# Fitting a minibinder to an OmpR/PhoB-type domain

How do you get a small helical protein to hold a surface that mixes charge, grease and exposed backbone? That is the problem posed by this site on an OmpR/PhoB-type domain-containing protein from Chloroflexota. The target has a basic patch (R72, K75, K76), acidic groups at E30 and E64, a stretch from L25 to I29 where a loop runs into a helix, and tryptophans at W55 and W59. Any polar group that a binder covers gives up water and generally needs a partner in return.

Target sequence: MTTAPHAIRFDPATGSLHVDGRSTLLTGIEKRLVALFFERLGEAVTHQEIRQKIWGESWSGGDEALRVAINRLRKKFEGNQRKPEILVSVRGVGYRMVGYISR

Starting binder, 82 residues: MEDIDDLLDELEKILGSPERKEFVRSIRSQIRREIEADPKGKISKSLAQKLMNFLEENQPPAGIPARFAARILDALEEKIEQ

Predicted complex (target, then binder):
């Protein structure tokens, strides 16, 4: 039996994230990532679009910063980081947020 | 798990600006005071936010490597109440 996802709420007006009713501290980058995925819920967002929107057009650092940020977010709301159910990779494309995040 | 003061000591060494080095020294002092004052060895979310803002303002490629910043953030989050 798989573990149910955490109860996750995100308020886009404040950038506040709650997991199982507890406030979770996010960096500014993490807030912007969650906001972007929440706005585009269910849609795959490409690596390039994420980098541009989060770090800007002058970003030249590759995908390491994105991978680090995604992993940190997964630690905060995935039941099993090795089998993510909320923030999922779309191979060769980018990432998609699915399912269980609400206002 | 890595000690936050050791990580900030290393951060201080890689920063090129005297102003940024002094900021890190000041944050280290504030963290030590709050840890010593708290029975559980925790720090305030407001102090944590100061460090998080600093790391974000000093992003690659000209700033702090992402993996190093993540190590600092991981250690910092262990010191705050969730």

All structures and outcomes here are computed, and none comes from a measured affinity.

In the starting model, the binder's third helix presents M52 to target L25 and T27, and E56 to target G28, I29 and R32. Binder Q59 and P60, in the following loop, reach the tryptophans. The fourth helix sets A66 and R67 against target A65 and E64, and L73, D74 and E77 around target R72. Each round edits the best design so far and is compared with it.

## Round 1: E56→G + Q59→L + I80→V

E56→G + Q59→L + I80→V makes predicted binding weaker. Binder E56 hydrogen-bonds to the backbone of target G28 and I29, packs against both and forms a salt bridge with target R32, whereas glycine only grazes I29. Leucine at 59 trades a hydrogen bond to target W55 for packing on I29, and the shorter V80 nearly loses target L25. Binder M52 picks up target L26.

The lost polar contacts are a plausible cause, but the blame can't be divided among simultaneous edits. The starting design stays.

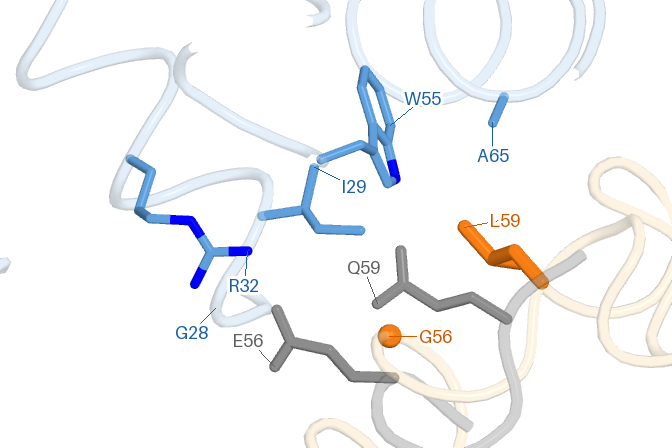
E56→G and Q59→L near target G28, I29, R32 and W55, with old side chains in gray, new ones in orange and target residues in blue. Throughout, dashed lines are the polar contacts of just the one model drawn; the description keeps to bonds found in a majority of the models.

## Round 2: K45→R + A66→G + E77→N

Introducing K45→R + A66→G + E77→N sharply decreases the binder's predicted affinity. The variant has no reliable docked model, so I can only reason from the old contacts. Binder K45 brushes target S23, A66 rests on target A65, and E77 forms salt bridges with target R72 and K76.

Asparagine removes a charge facing that basic patch, and glycine removes a methyl group while making the helix more flexible. Either could hurt, as could the arginine. None of these edits is kept.

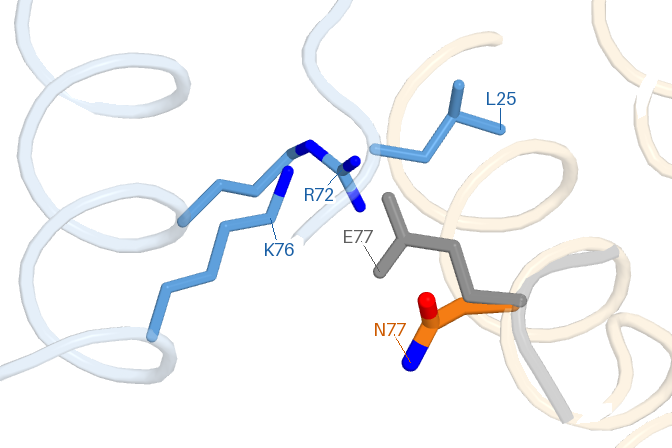
E77→N beside target L25, R72 and K76, with the variant laid onto the earlier design's pose.

## Round 3: A66→P

The modelled grip of the A66→P variant neither tightens nor loosens. Alanine touches only target A65, while the proline ring also reaches target E64 and V68. Proline often disrupts helices but can be comfortable near their first turn, which may explain the tolerance here. The broader contact brings no clear gain, so alanine stays.

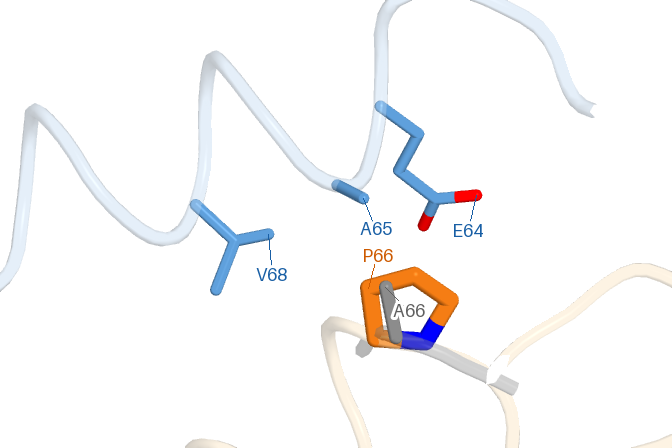
A66→P against target E64, A65 and V68.

## Round 4: Q82→L

In terms of binding the target, Q82→L presumably leaves the binder on par with the best design so far. This is the binder's C-terminal residue. Glutamine skims target R22 through L25, and leucine skims only S23. A hydrophobic side chain generally needs to be buried to pay off, and this one hardly meets the target. The edit is dropped.

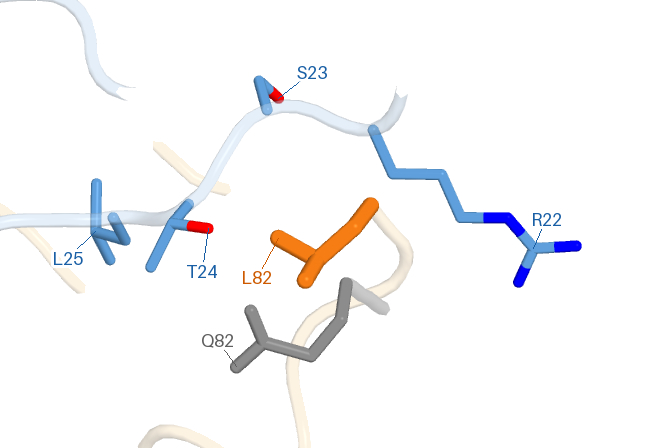
Q82→L near target R22, S23, T24 and L25.

## Round 5: K45→Q + P60→E + A66→P

K45→Q + P60→E + A66→P makes predicted binding stronger. Position 45, on the third helix, loses its charge and shifts its light contact from target S23 to L25. Loop residue E60 only brushes target W59, where proline packed against it. P66 again spreads over target E64, A65 and V68, and the unedited binder E56 gains a hydrogen bond to target T27.

Since A66→P alone made no clear difference, the gain probably needs at least one of the other edits, perhaps together with the proline. All three carry forward in the new best design so far.

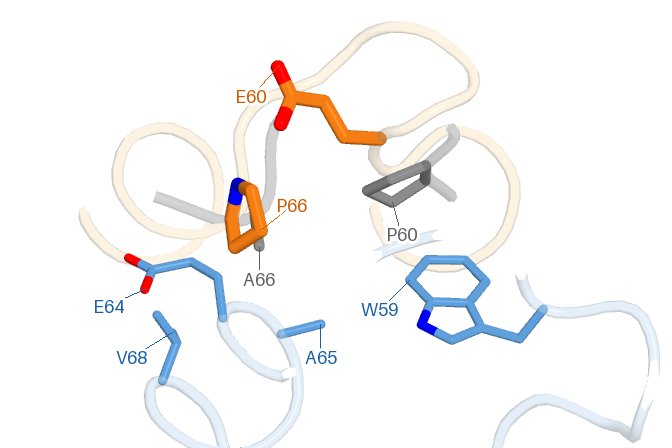
A66→P and P60→E with target W59, E64, A65 and V68.

## Round 6: L51→F

Introducing L51→F leaves the computed affinity essentially unchanged. Although it neighbors M52 on the binder's third helix, position 51 has no consistent target contact as leucine or phenylalanine. Adjacent helical residues point about a hundred degrees apart, so one can sit in the interface while the next misses it. Binder E56 loses its packing on target G28 at no evident cost. Leucine stays.

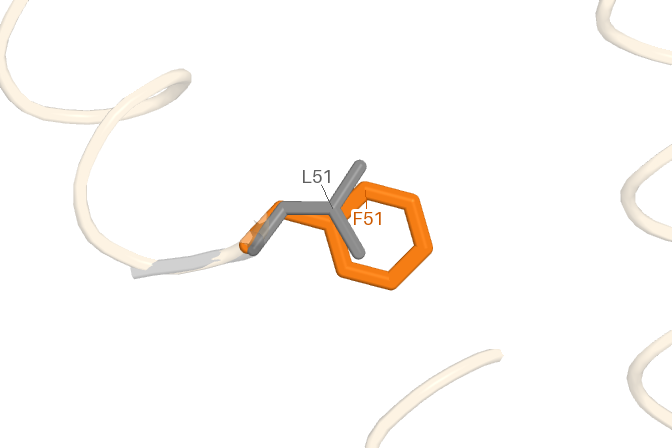
L51→F, with no target residue close enough to be drawn.

## Round 7: E56→S + P61→Y + D74→V

The predicted grip of the E56→S + P61→Y + D74→V variant loosens drastically. No trustworthy placement on the target emerges. Beforehand, binder E56 hydrogen-bonds to target T27 and the backbone of G28 and I29, binder D74 forms salt bridges with target R72 and K75, and binder P61 lightly touches target W59 and S60.

Serine is probably too short to replace the glutamate, valine cannot form a salt bridge, and tyrosine removes a constraint on the loop. With so much changed, no single edit can be held responsible. The round 5 design stays.

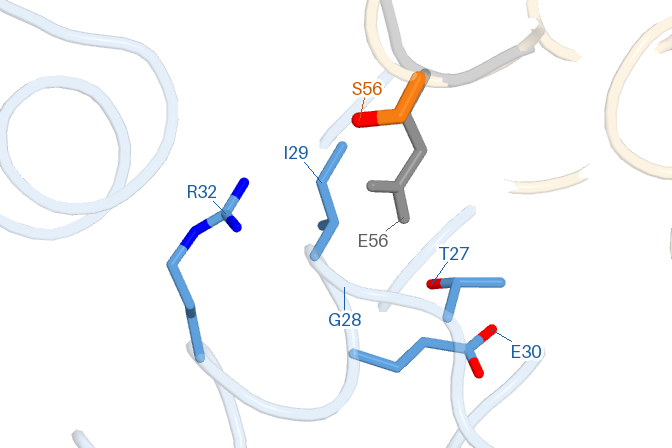
E56→S near target T27, G28, I29, E30 and R32, with the variant laid onto the earlier design's pose.

## Round 8: E60→K

For binding the target, E60→K presumably puts the binder level with the best design so far. Both side chains make only glancing contact with target W59, and binder P61 now packs against target S60. Reversing the charge has so little effect that the round 5 gain is unlikely to depend on a negative charge at this loop position. E60 is retained.

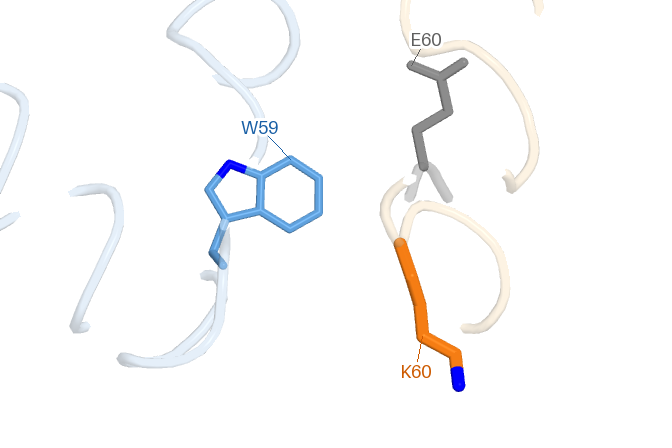
E60→K beside target W59, with the old binder laid onto the new pose.

## Round 9: L73→V

L73→V makes predicted binding much weaker. Both residues pack against target T27 and R72 from the binder's fourth helix, so the contact partners don't explain the drop.

Valine is a carbon shorter, branches right next to the backbone and is less comfortable in a helix. My inference is that it touches the same neighbors while filling the space between them less well. An edit that looks conservative can still be expensive, and leucine stays.

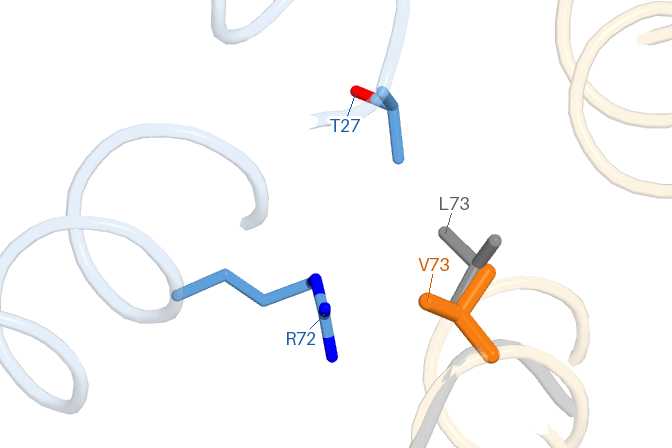
L73→V next to target T27 and R72.

## Round 10: P66→T

Introducing P66→T decreases the predicted affinity. Threonine keeps proline's packing on target A65 and V68 but loses E64. Elsewhere, binder E56 gives up its hydrogen bond to target T27 and regains the salt bridge with R32.

The missing E64 contact is an incomplete explanation, because alanine lacked it too and matched proline in round 3. A polar, β-branched residue may suit this helical position less well than either, or shift the binder slightly. P66 stays.

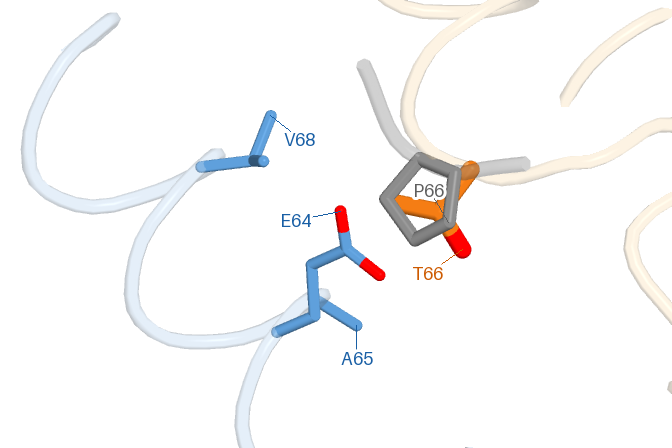
P66→T against target E64, A65 and V68.

## Round 11: E77→D

The modelled grip of the E77→D variant tightens. Glutamate on the binder's fourth helix forms salt bridges with target R72 and K76, but also lies close to the like charge of target E30. Aspartate, one methylene shorter, keeps the R72 bridge and no longer crowds E30, though it loses K76 in this model.

Relief of repulsion is the likely benefit: the charge still serves the basic patch while staying clear of the acid next door. D77 carries forward.

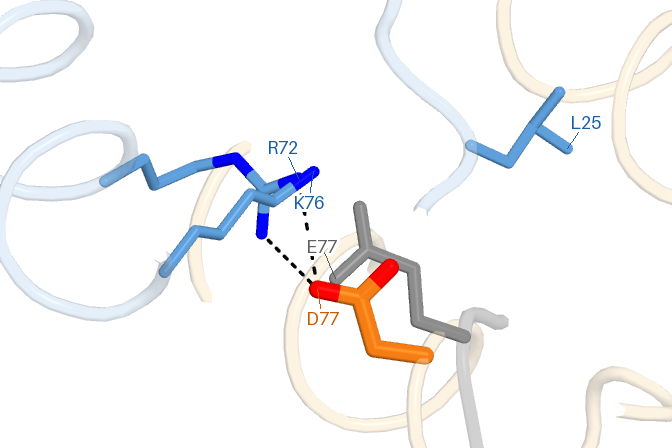
E77→D with target L25, R72 and K76.

## Round 12: A70→G

In terms of binding the target, A70→G presumably makes the binder superior to the best design so far. Position 70 only grazes target V68 and R72, before and after. The differences appear elsewhere: the backbone of binder L73 gains a hydrogen bond to target R72, binder Q45 packs on target L25, and binder P66 loses target V68.

Glycine usually costs helix stability, but removing the methyl may let the fourth helix settle more favorably against R72. G70 carries forward.

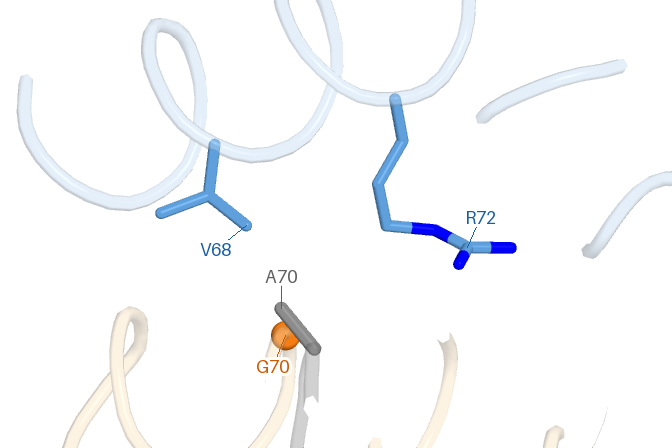
A70→G near target V68 and R72.

## Round 13: Q30→E

Q30→E makes predicted binding no different. This position is on the binder's second helix, and neither residue makes a lasting contact with the target. An extra negative charge is apparently of little use when it is not placed against the basic patch. Glutamine stays.

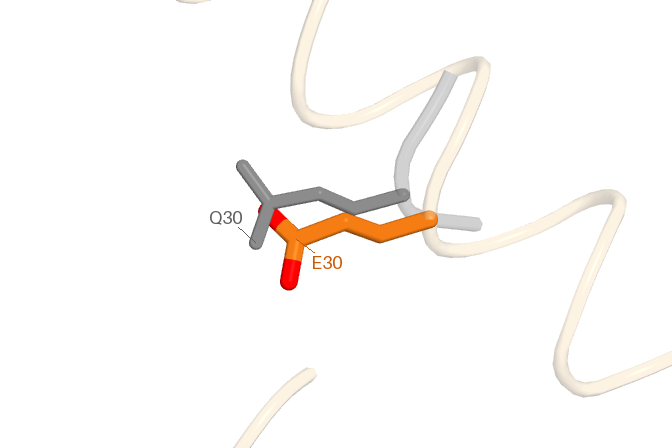
Binder Q30→E, with no target residue near enough to be drawn.

## Round 14: L73→G

Introducing L73→G greatly decreases the computed affinity. The backbone hydrogen bond to target R72 survives, but the packing on target T27 and R72 disappears, and binder M52 loses target L25 as well.

Together with the valine result, this suggests that position 73 needs leucine's reach and bulk, and may help seat the neighboring helix. Both replacements are also poorer helix formers, which could contribute. L73 stays.

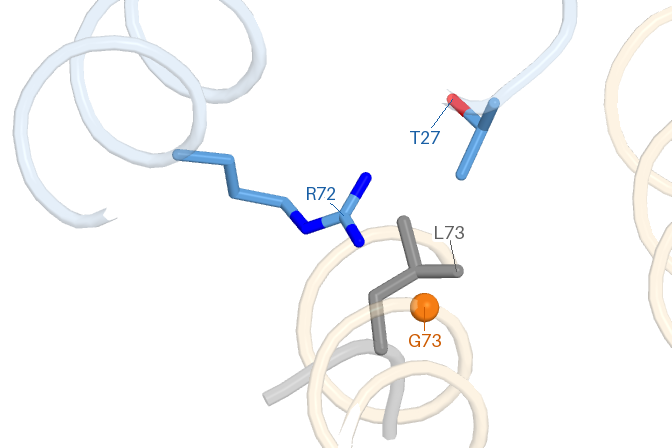
L73→G next to target T27 and R72.

## Round 15: P61→H

The predicted grip of the P61→H variant loosens. Proline lightly touches target S60 and G61, while histidine finds no stable contact, although binder E60 now packs on target W59. Such faint contacts hardly account for the loss. Proline restricts backbone rotation, so its job may be to shape the loop between the third and fourth helices. It is retained.

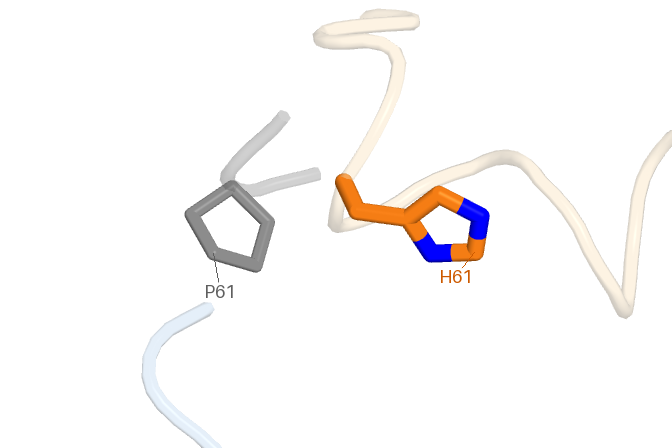
P61→H with the old binder laid onto the new pose and no target residue close enough to be drawn.

## Round 16: R67→E

As a partner for the target, the R67→E variant is presumably inferior to the best design so far. Binder R67 packs against target E64 and forms a salt bridge with it, despite lying near the target's own R67. Glutamate escapes that repulsion but loses the bridge and the packing, and puts a negative charge beside E64. The acid appears to be the neighbor that matters more, so arginine stays.

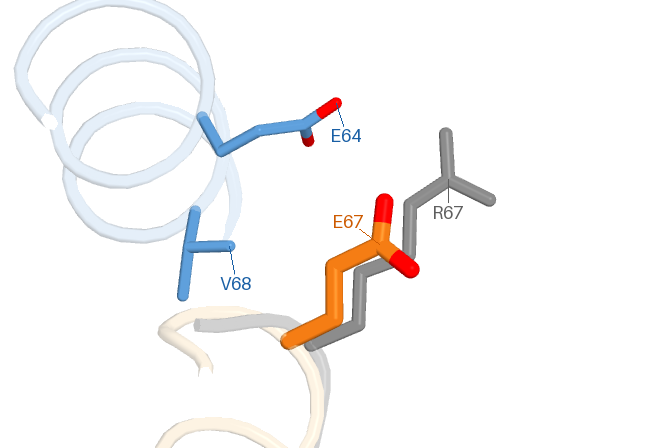
Binder R67→E with target E64 and V68.

## Round 17: S46→A

S46→A makes no appreciable difference to predicted binding. Neither residue keeps up a target contact from this spot on the third helix. Alanine generally favors helices more than serine does, but any such benefit doesn't show at the interface. Serine stays.

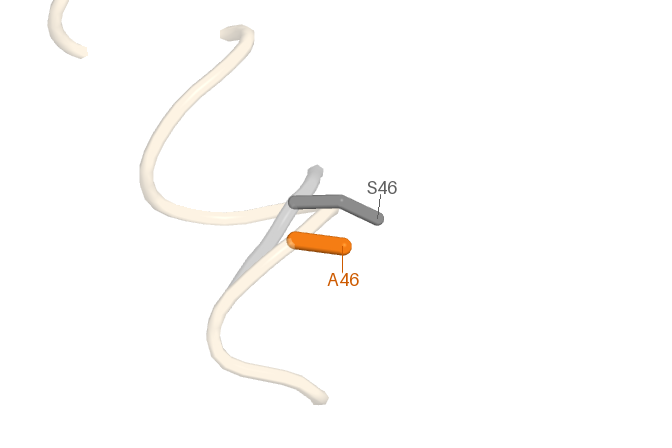
S46→A, with no target residue within drawing range.

## Round 18: E56→K

Introducing E56→K severely decreases the predicted affinity, and the variant has no dependable bound pose. Glutamate packs on target T27 and I29 and hydrogen-bonds to T27 and to the backbone of G28 and I29.

Backbone NH groups at the start of a helix lack their usual partners, and a carboxylate caps them well. Lysine cannot accept those hydrogen bonds and brings a positive charge to the helix's positive end. The same reasoning fits the glycine and serine variants, although only this round isolates position 56. E56 stays.

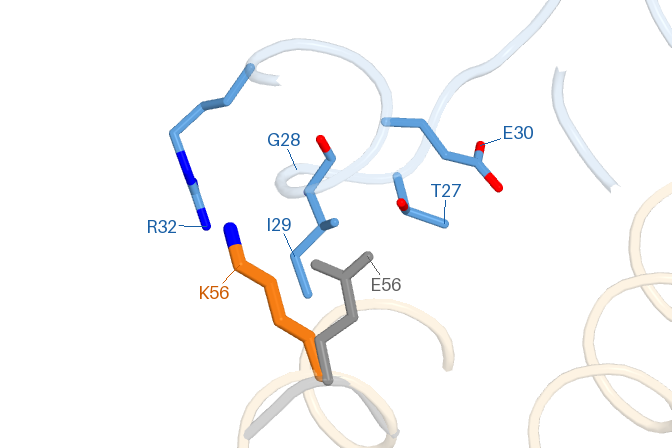
E56→K near target T27, G28, I29, E30 and R32, with the variant laid onto the earlier design's pose.

## The resulting design

The best design overall is the one from round 12, carrying K45→Q + P60→E + A66→P + A70→G + E77→D. It is predicted to bind far better than the start, with a confidently modelled interface.

Final binder: MEDIDDLLDELEKILGSPERKEFVRSIRSQIRREIEADPKGKISQSLAQKLMNFLEENQEPAGIPPRFAGRILDALDEKIEQ

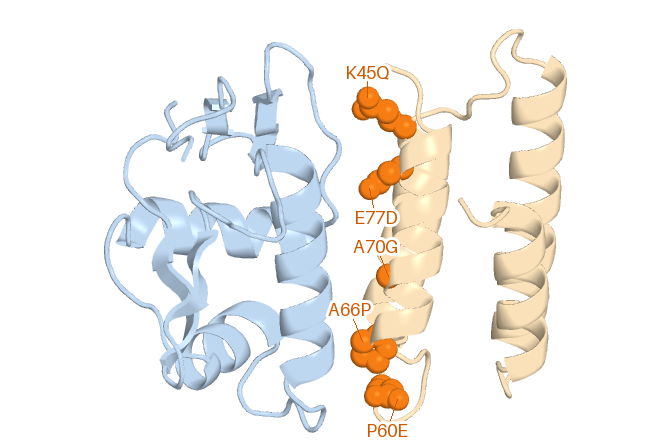
The whole final complex, with the target in pale blue, the binder in pale orange and side chains that differ from the start as orange spheres.

## What this target wants from a binder

The predictions favor a glutamate at binder position 56, capping the target backbone at G28 and I29, and a leucine at 73, packed against target T27 and R72. These have the strongest support from single edits. Binder Q45, M52 and I80 cover target L25 in the final model, though their individual contributions are untested.

The favored charges follow the local surface. Binder R67 pairs with target E64, D74 with R72 and K75, and D77 with R72 and, in the final model, K76 again. The short acid is preferred at 77, probably because it avoids target E30. The models also favor glycine at 70, proline at 61, and proline at 66, where alanine did as well in the starting design.

They argue against lysine at 56, a smaller residue at 73, an acid at 67, threonine at 66 and histidine at 61. The single edits tried at binder positions 30, 46, 51, 60 and 82, which touch the target lightly or not at all, leave predicted binding about where it was.